User: An aspartate flanked by a histidine and an isoleucine marks this site, on a strand of a polysaccharide deacetylase from Candidatus Methanoperedens nitroreducens.

The target sequence: MSLDFTLTKFRALCSAIAQHYPTLTLAEYFEDAELPDRFAMMRHDIDRRAGSALGTARVEREFGIRATYYFRMNGSVFRPELIKEIEGMGHEVGYHYEVLGKAKES

The starting minibinder, 87 residues long: SLKKRLADFLDEIIRKLKEEFNGLADILTVIINIGDTGDITMFVAIGPEIRKIVIATLTEEGVTTTTYDPKTGEEVSRETEIFPESN

Predicted starting complex, target first:
């Protein structure tokens, strides 16, 4: 299946969320004492092929959604220019350090 | 605090989900909805497809987690964890 087909389903999910909930990043939730009565938070954990995260981030931006992206710190995922682009769209970015790297060394 | 409990719960459930979908997921997405009553609903997606619906009731005393099949709406599991207090 093409990437466009995959993003079509994701776009429908974003549309449904945006119609019913204000959205927050995780940082906004944990840092702000005054929250809406109801809200949604989107968290993405990027374990491989960080390029796919640009697609989801752009779709989220189409609907005014700011999400939280956690990137695994390994060579296949760590792409600084891509991560900066996602952050520049207004998304929160964080990093994981405890993933497949240790398994490769054993 | 309830925010700390939520942070701990999210870390644990994401760890379990990564184990469940290990090797097949480039991106694991969790959508966390906090409703008017404080109930937590989570939609878990691998790529664009919702693979799991999780409803959690989270308090300072514990969490009850109920998992549903998104295609049938049927409950497939229910777990309750009581948080340790000073006992």
């Amino acid at each position: 299946m093409s990437l466009d087909f995959t993003l079509t389903k994701f776009r429908a999910l974003c549309s449904a969320i945006a119609q019913h909930y204000p959205t927050l990043t995780l940082a906004e939730y944990f840092e702000d004492a005054e929250l809406p009565d109801r809200f949604a938070m989107m968290r993405h954990d990027i374990d491989r092929r960080a390029g796919s995260a640009l697609g989801t981030a752009r779709v989220e931006r189409e609907f005014g959604i700011r999400a939280t992206y956690y990137f695994r710190m390994n060579g296949s995922v760590f792409r600084p220019e891509l991560i900066k682009e996602i952050e520049g769209m207004g998304h929160e970015v964080g990093y994981h350090y405890e993933v497949l790297g240790k398994a490769k060394e054993s | 605090s309830l925010k700390k409990r939520l942070a701990d719960f999210l870390d644990e459930i994401i760890r379990k989900l990564k184990e469940e979908f290990n090797g097949l997921a480039d991106i694991l997405t969790v959508i966390i909805n906090i409703g008017d009553t404080g109930d937590i609903t989570m939609f878990v997606a691998i790529g664009p497809e919702i693979r799991k619906i999780v409803i959690a009731t989270l308090t300072e005393e514990g969490v009850t987690t109920t998992t549903y099949d998104p295609k049938t709406g049927e409950e497939v599991s229910r777990e309750t964890e009581i948080f340790p207090e000073s006992n």

How do they meet?

Model: The binder's first strand pairs with the target strand carrying that aspartate, D45, while its first helix lies against target Y29 and F30. Every structure and binding outcome here is computed, not measured. Each step makes swaps in the parent, the best binder so far.

User: Binder helix residues K3 and L6 rest on target Y29; K3 also touches F30 and hydrogen-bonds to the Y29 and D32 backbones. What's the binding outcome of K3L with L6I?

Model: A large predicted reduction, with no reliable pose. Leucine cannot make lysine's side-chain hydrogen bonds, though either swap could be responsible.

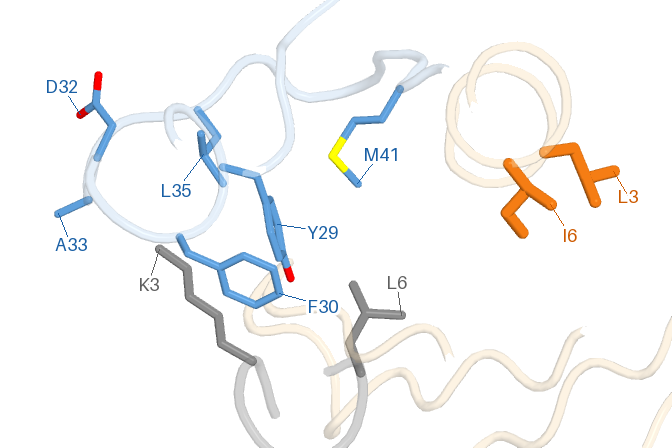
K3L and L6I near target Y29, F30 and D32, with old side chains gray, new ones orange and target residues blue. Dashes in these pictures mark polar contacts in a single prediction; the description keeps to bonds found in a majority of the models.

User: Helix residue L10 has no stable target contact, and loop residue G23 grazes target R48. What happens to binding with L10H and G23Q?

Model: It likely falls sharply, and the model finds no convincing complex. The lost contacts are too slight to explain that; the binder's own fold may suffer.

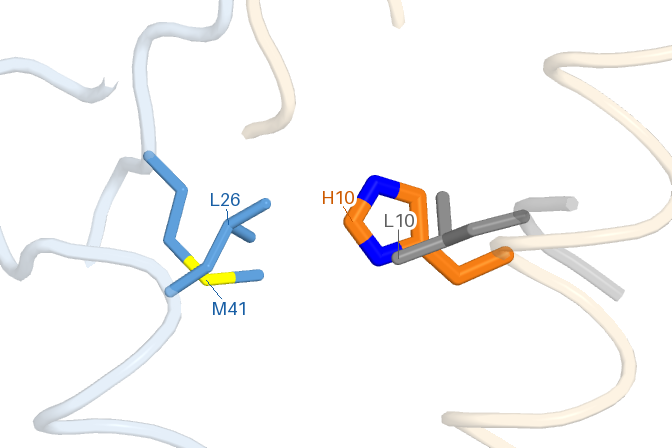
L10H near target L26 and M41.

User: Say we put in D11F, at a helix position without steady contacts, and L24F, in the loop brushing target R48. Gain, loss or no real change?

Model: No real change is predicted, so the parent stays. F11 reaches target F30 while binder K3 leaves it, perhaps an even trade. F24 still only brushes R48.

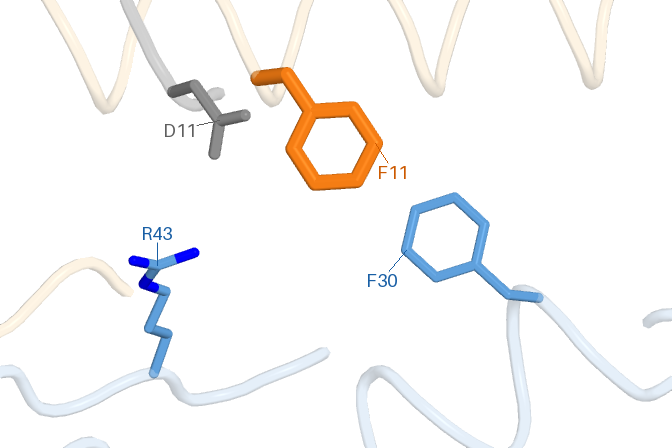
D11F near target F30 and R43.

User: Strand residues I27 and I32 lie against target I46 and M41 respectively, and loop residue P48 skims T6. How do I27Y, I32W and P48L change affinity?

Model: They probably lower it. Y27 adds target S52, A53 and T56, W32 stays with M41, and L48 meets T6, F10 and T56. Binder D36 loses its salt bridge to target R38, although D11 gains one to R43. Broader contact need not mean a better fit.

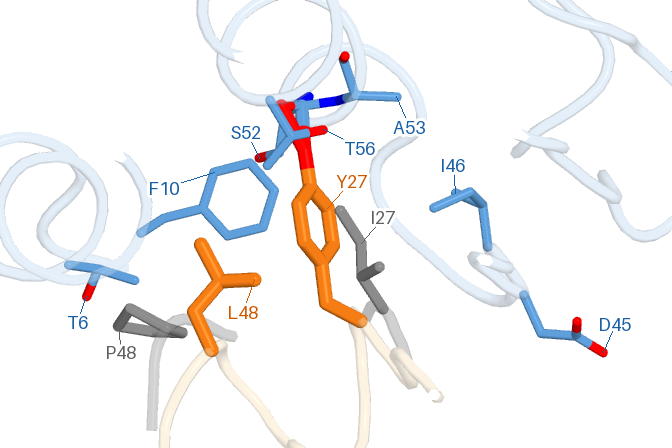
I27Y and P48L among target T6, F10, I46, S52, A53 and T56.

User: Strand residue I31 sits against target L13, I17 and M42, with L6 on Y29 and P48 near T6. Would L6K, I31V and P48H bind weaker than the parent, or stronger?

Model: Weaker, by prediction, with no dependable pose. A smaller valine and a charged lysine may both cover hydrophobic surface less well.

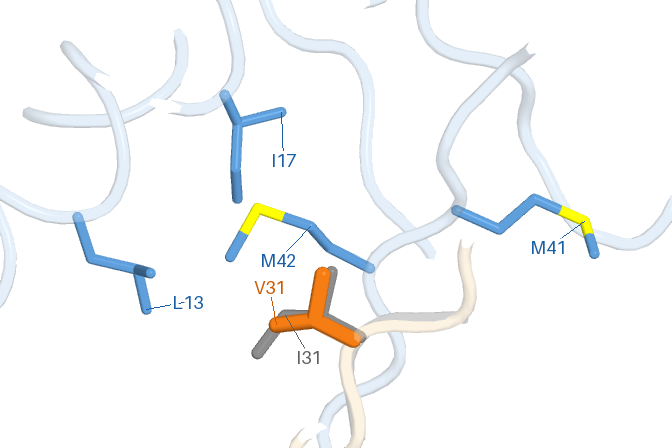
I31V beside target L13, I17 and M42.

User: What's the outcome of D11P, I14T and I31E? D11 has no lasting partner, helix residue I14 leans on target R43, and I31 fills that hydrophobic patch.

Model: A large computed reduction, and the pose is uncertain. Proline can break a helix and glutamate is costly to bury, but neither is tested alone.

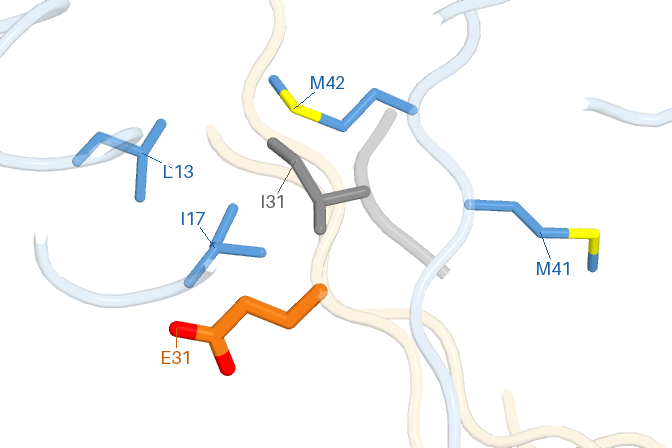
I31E beside target L13, I17 and M42.

User: L24 grazes target R48, I32 pairs with M41, and loop residue G35 skims D37 and R38. What happens with L24V, I32M and G35R?

Model: Predicted binding goes down, without a trustworthy pose. An arginine near target R38 could be repelled, though the cause is unresolved.

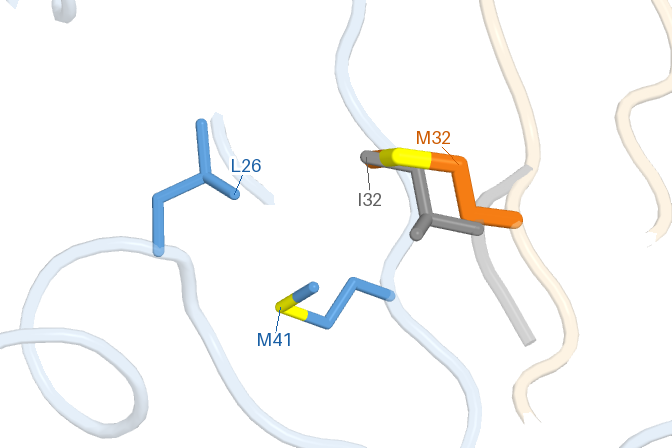
I32M near target L26 and M41.

User: In the strand, L28 makes a backbone hydrogen bond with target D45, and N33 touches Y21. Gain, loss or no change for L28F with N33G?

Model: A large predicted gain, and this becomes the parent. F28 keeps the backbone bond and lays its ring against target D45 and D47, while G33 just brushes F39 and A40. Binder I27 gains target H44, and I34 gains Y29. More bulk at one spot and less at another may seat the strand better; the swaps share the credit.

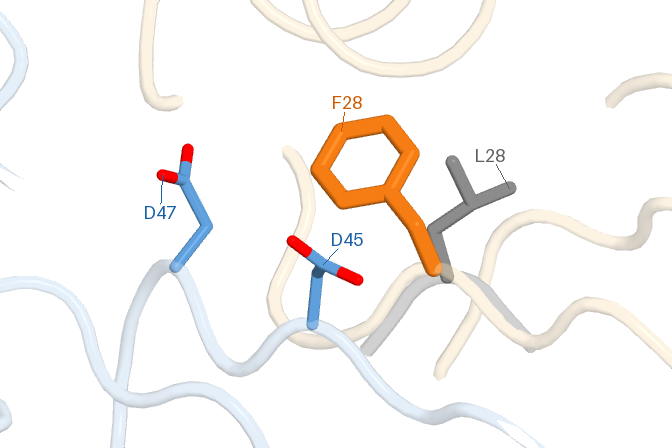
L28F against target D45 and D47.

User: Helix residue K18 forms a salt bridge with target D45 and, like F28, touches D45 and D47. How do K18L and F28W change affinity?

Model: They probably lower it greatly. W28 keeps the same partners, but L18 hardly reaches target D47 and R72. Losing a positive charge beside the aspartates is a plausible cause.

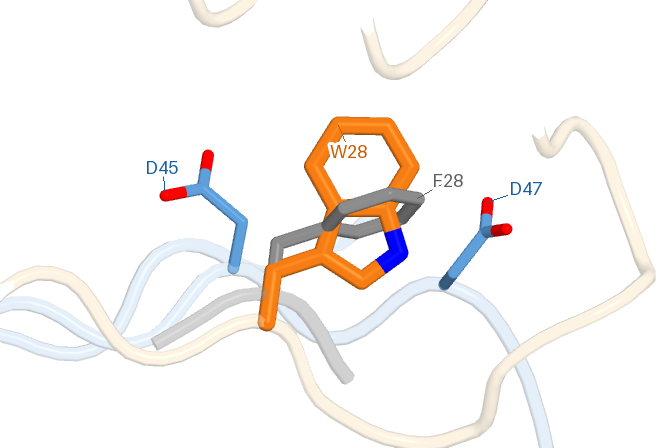
F28W against target D45 and D47.

User: I82, on the binder's fifth strand, has no steady target contact. Is I82D weaker or stronger?

Model: Much weaker, the prediction says. D82 finds no partner either, so contacts don't explain it. Aspartate is a poor strand former and may unsettle the fold.

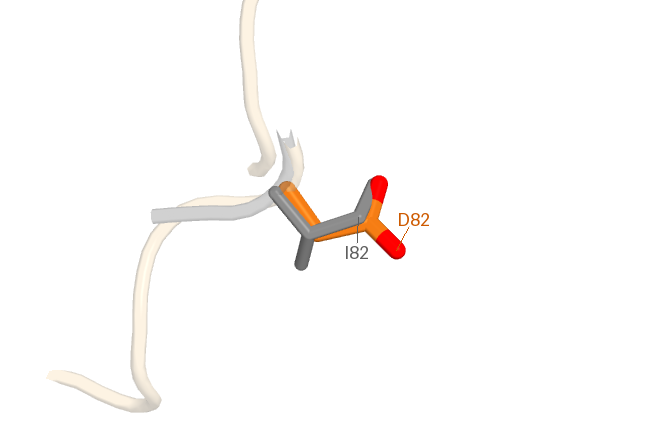
I82D, with no target residue close enough to draw.

User: Strand residue I34 touches target Y29 and pairs with F39. What's the outcome of I34T?

Model: No meaningful predicted shift, and the parent stays. T34 loses Y29 but keeps F39, adding a hydrogen bond to its backbone that may compensate.

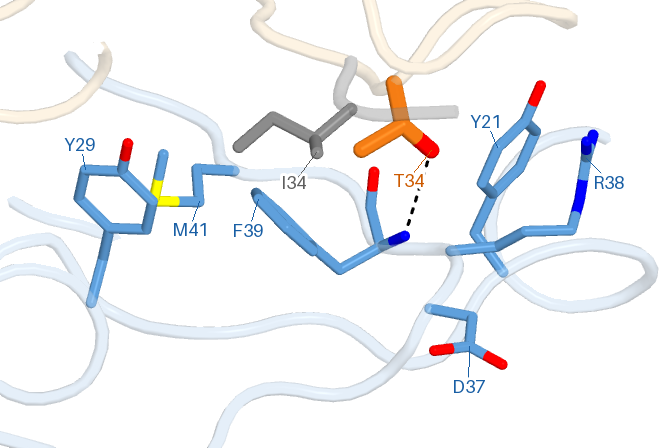
I34T near target Y29 and F39.

User: G23 now skims target D47 and R48. What happens with G23R alone?

Model: Binding likely drops steeply. R23 holds no target contact, and binder I27 loses target H44. The loop may need glycine's flexibility, which would also fit the earlier result with G23Q.

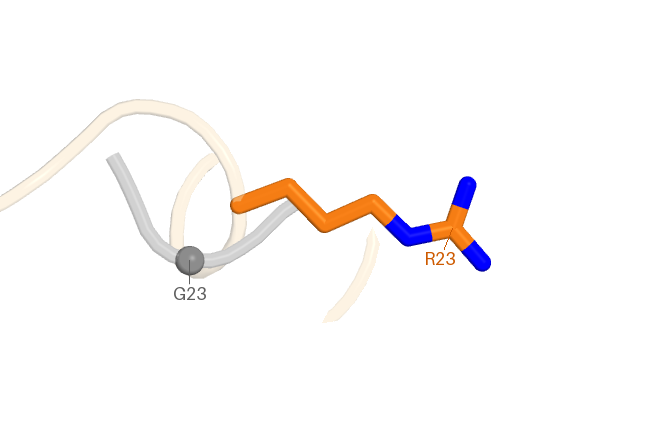
G23R, with no target residue close enough to draw.

User: Helix residue L2 grazes target Y29, K18 bridges to D45, and I27 lies against H44 and I46. Gain, loss or no change for L2F, K18L and I27D?

Model: A large modelled loss. F2 has no steady partner, and L18 turns to target R43. D27 gains a salt bridge to R49 and hydrogen bonds to the nearby backbone, but binder D26 loses its backbone pairing with target D47 and R48. The new polar contacts may not repay the lost pairing and K18's charge.

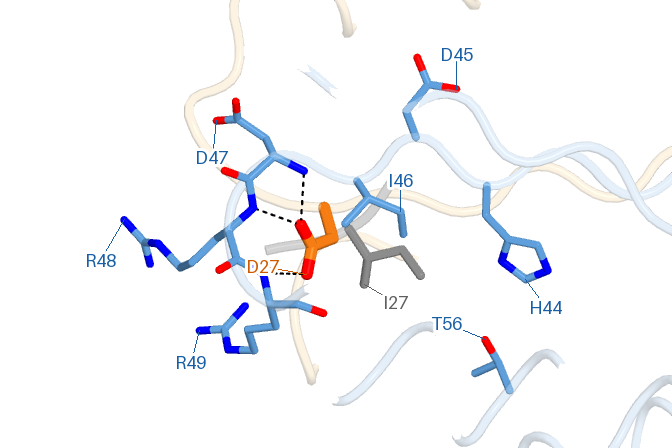
I27D among target I46, D47, R48 and R49.

User: I14 rests on target D45, loop residue A25 skims D47 and R48, and the binder's third strand puts R51 near the like-charged R48. How do I14V, A25K and R51Q change affinity?

Model: A steep fall is expected. Q51 removes the repulsion, but V14 hardly reaches target R43 and D45, K25 adds nothing, and binder F28 loses D47. Looser packing around the aspartates may outweigh the relief.

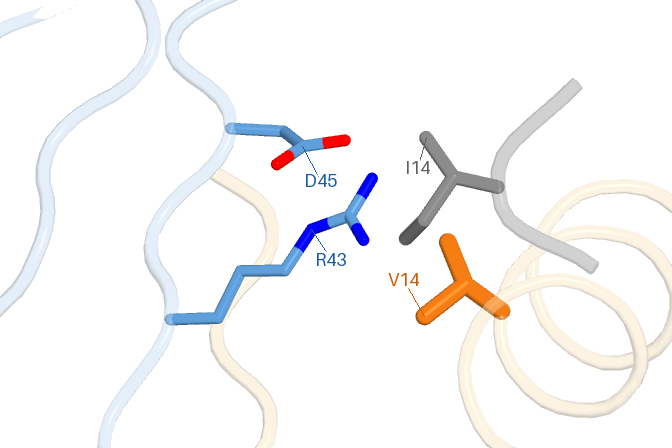
I14V near target R43 and D45.

User: K18 bridges to target D45, L24 has a backbone hydrogen bond to R48, and V44, on the second strand, has no steady contact. Is K18R, L24D and V44I weaker or stronger?

Model: Stronger in the prediction, making it the new parent. R18 forms salt bridges with target D45 and D47, D24 adds one to R48, and I44 stays out of contact. Better charge matching is the likely reason, though no swap is isolated.

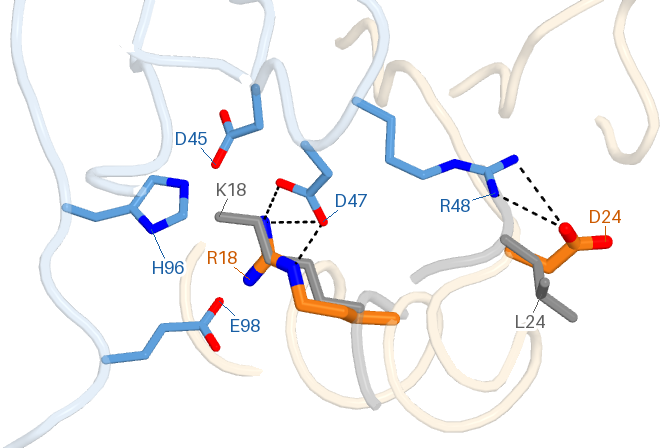
K18R and L24D near target D45, D47 and R48.

User: L6 still rests on target Y29, and D24 holds R48. What's the outcome of L6K with D24P?

Model: A large predicted reduction. K6 only grazes Y29, and P24 still touches R48 but loses the salt bridge. Both losses probably matter.

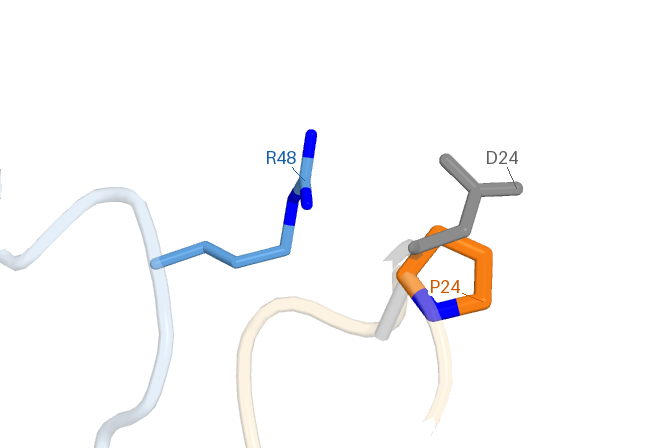
D24P beside target R48.

User: G38, on the second strand, has no stable target contact. What happens with G38I?

Model: Predicted binding rises greatly, and the swap is kept. I38 only brushes target Y29, but the pose shifts: binder L6 gains F30, and I14 gains R43 and D45, while R18 loses its bridge to D45. Isoleucine favors strands far more than glycine does, so it may act by reshaping or steadying the binder.

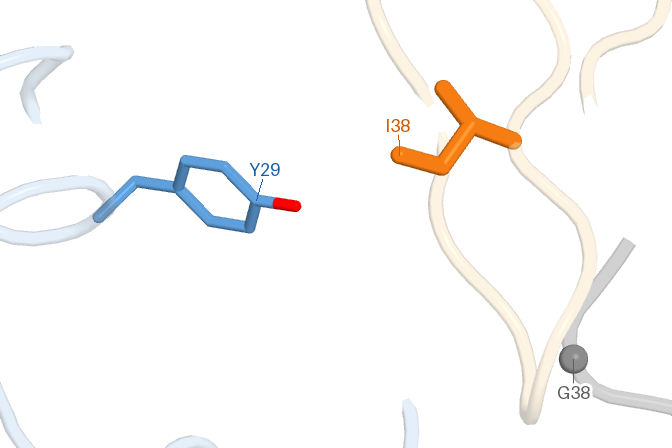
G38I near target Y29.

User: Which design is best overall?

Model: The one carrying L28F, N33G, K18R, L24D, V44I and G38I, with a confidently modelled interface and far better predicted binding than the start.

Its sequence: SLKKRLADFLDEIIRKLREEFNGDADIFTVIIGIGDTIDITMFIAIGPEIRKIVIATLTEEGVTTTTYDPKTGEEVSRETEIFPESN

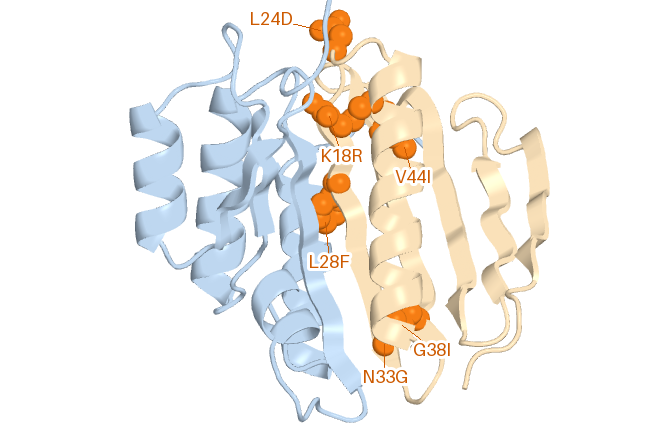
The final complex, target pale blue and binder pale orange, with side chains changed from the start as orange spheres.

User: What does this target want from a binder?

Model: The predictions favor a paired strand with hydrophobic side chains. In the final pose the pairing has slid, so binder I27, T29, I31 and G33 bond to the backbones of target D45, R43, M41 and F39. Aromatic F28 now sits among target F10, L13, M42 and H44, and I32 covers Y21 and A40. On the binder's helix, K3's amine and hydrophobic L6 and A7 hold the target's Y29 and F30 region, while I14 rests on R43 and D45.

They also favor matched charges: binder R18 toward target D47 and E98, and D24 toward R48. Away from the main contacts, strand-forming isoleucine suits binder positions 38 and 82. Avoid arginine in place of G23 and aspartate at 82, each costly alone. Lysine at 6, leucine at 18 and replacements for I31 also look risky, though they appear only alongside other swaps.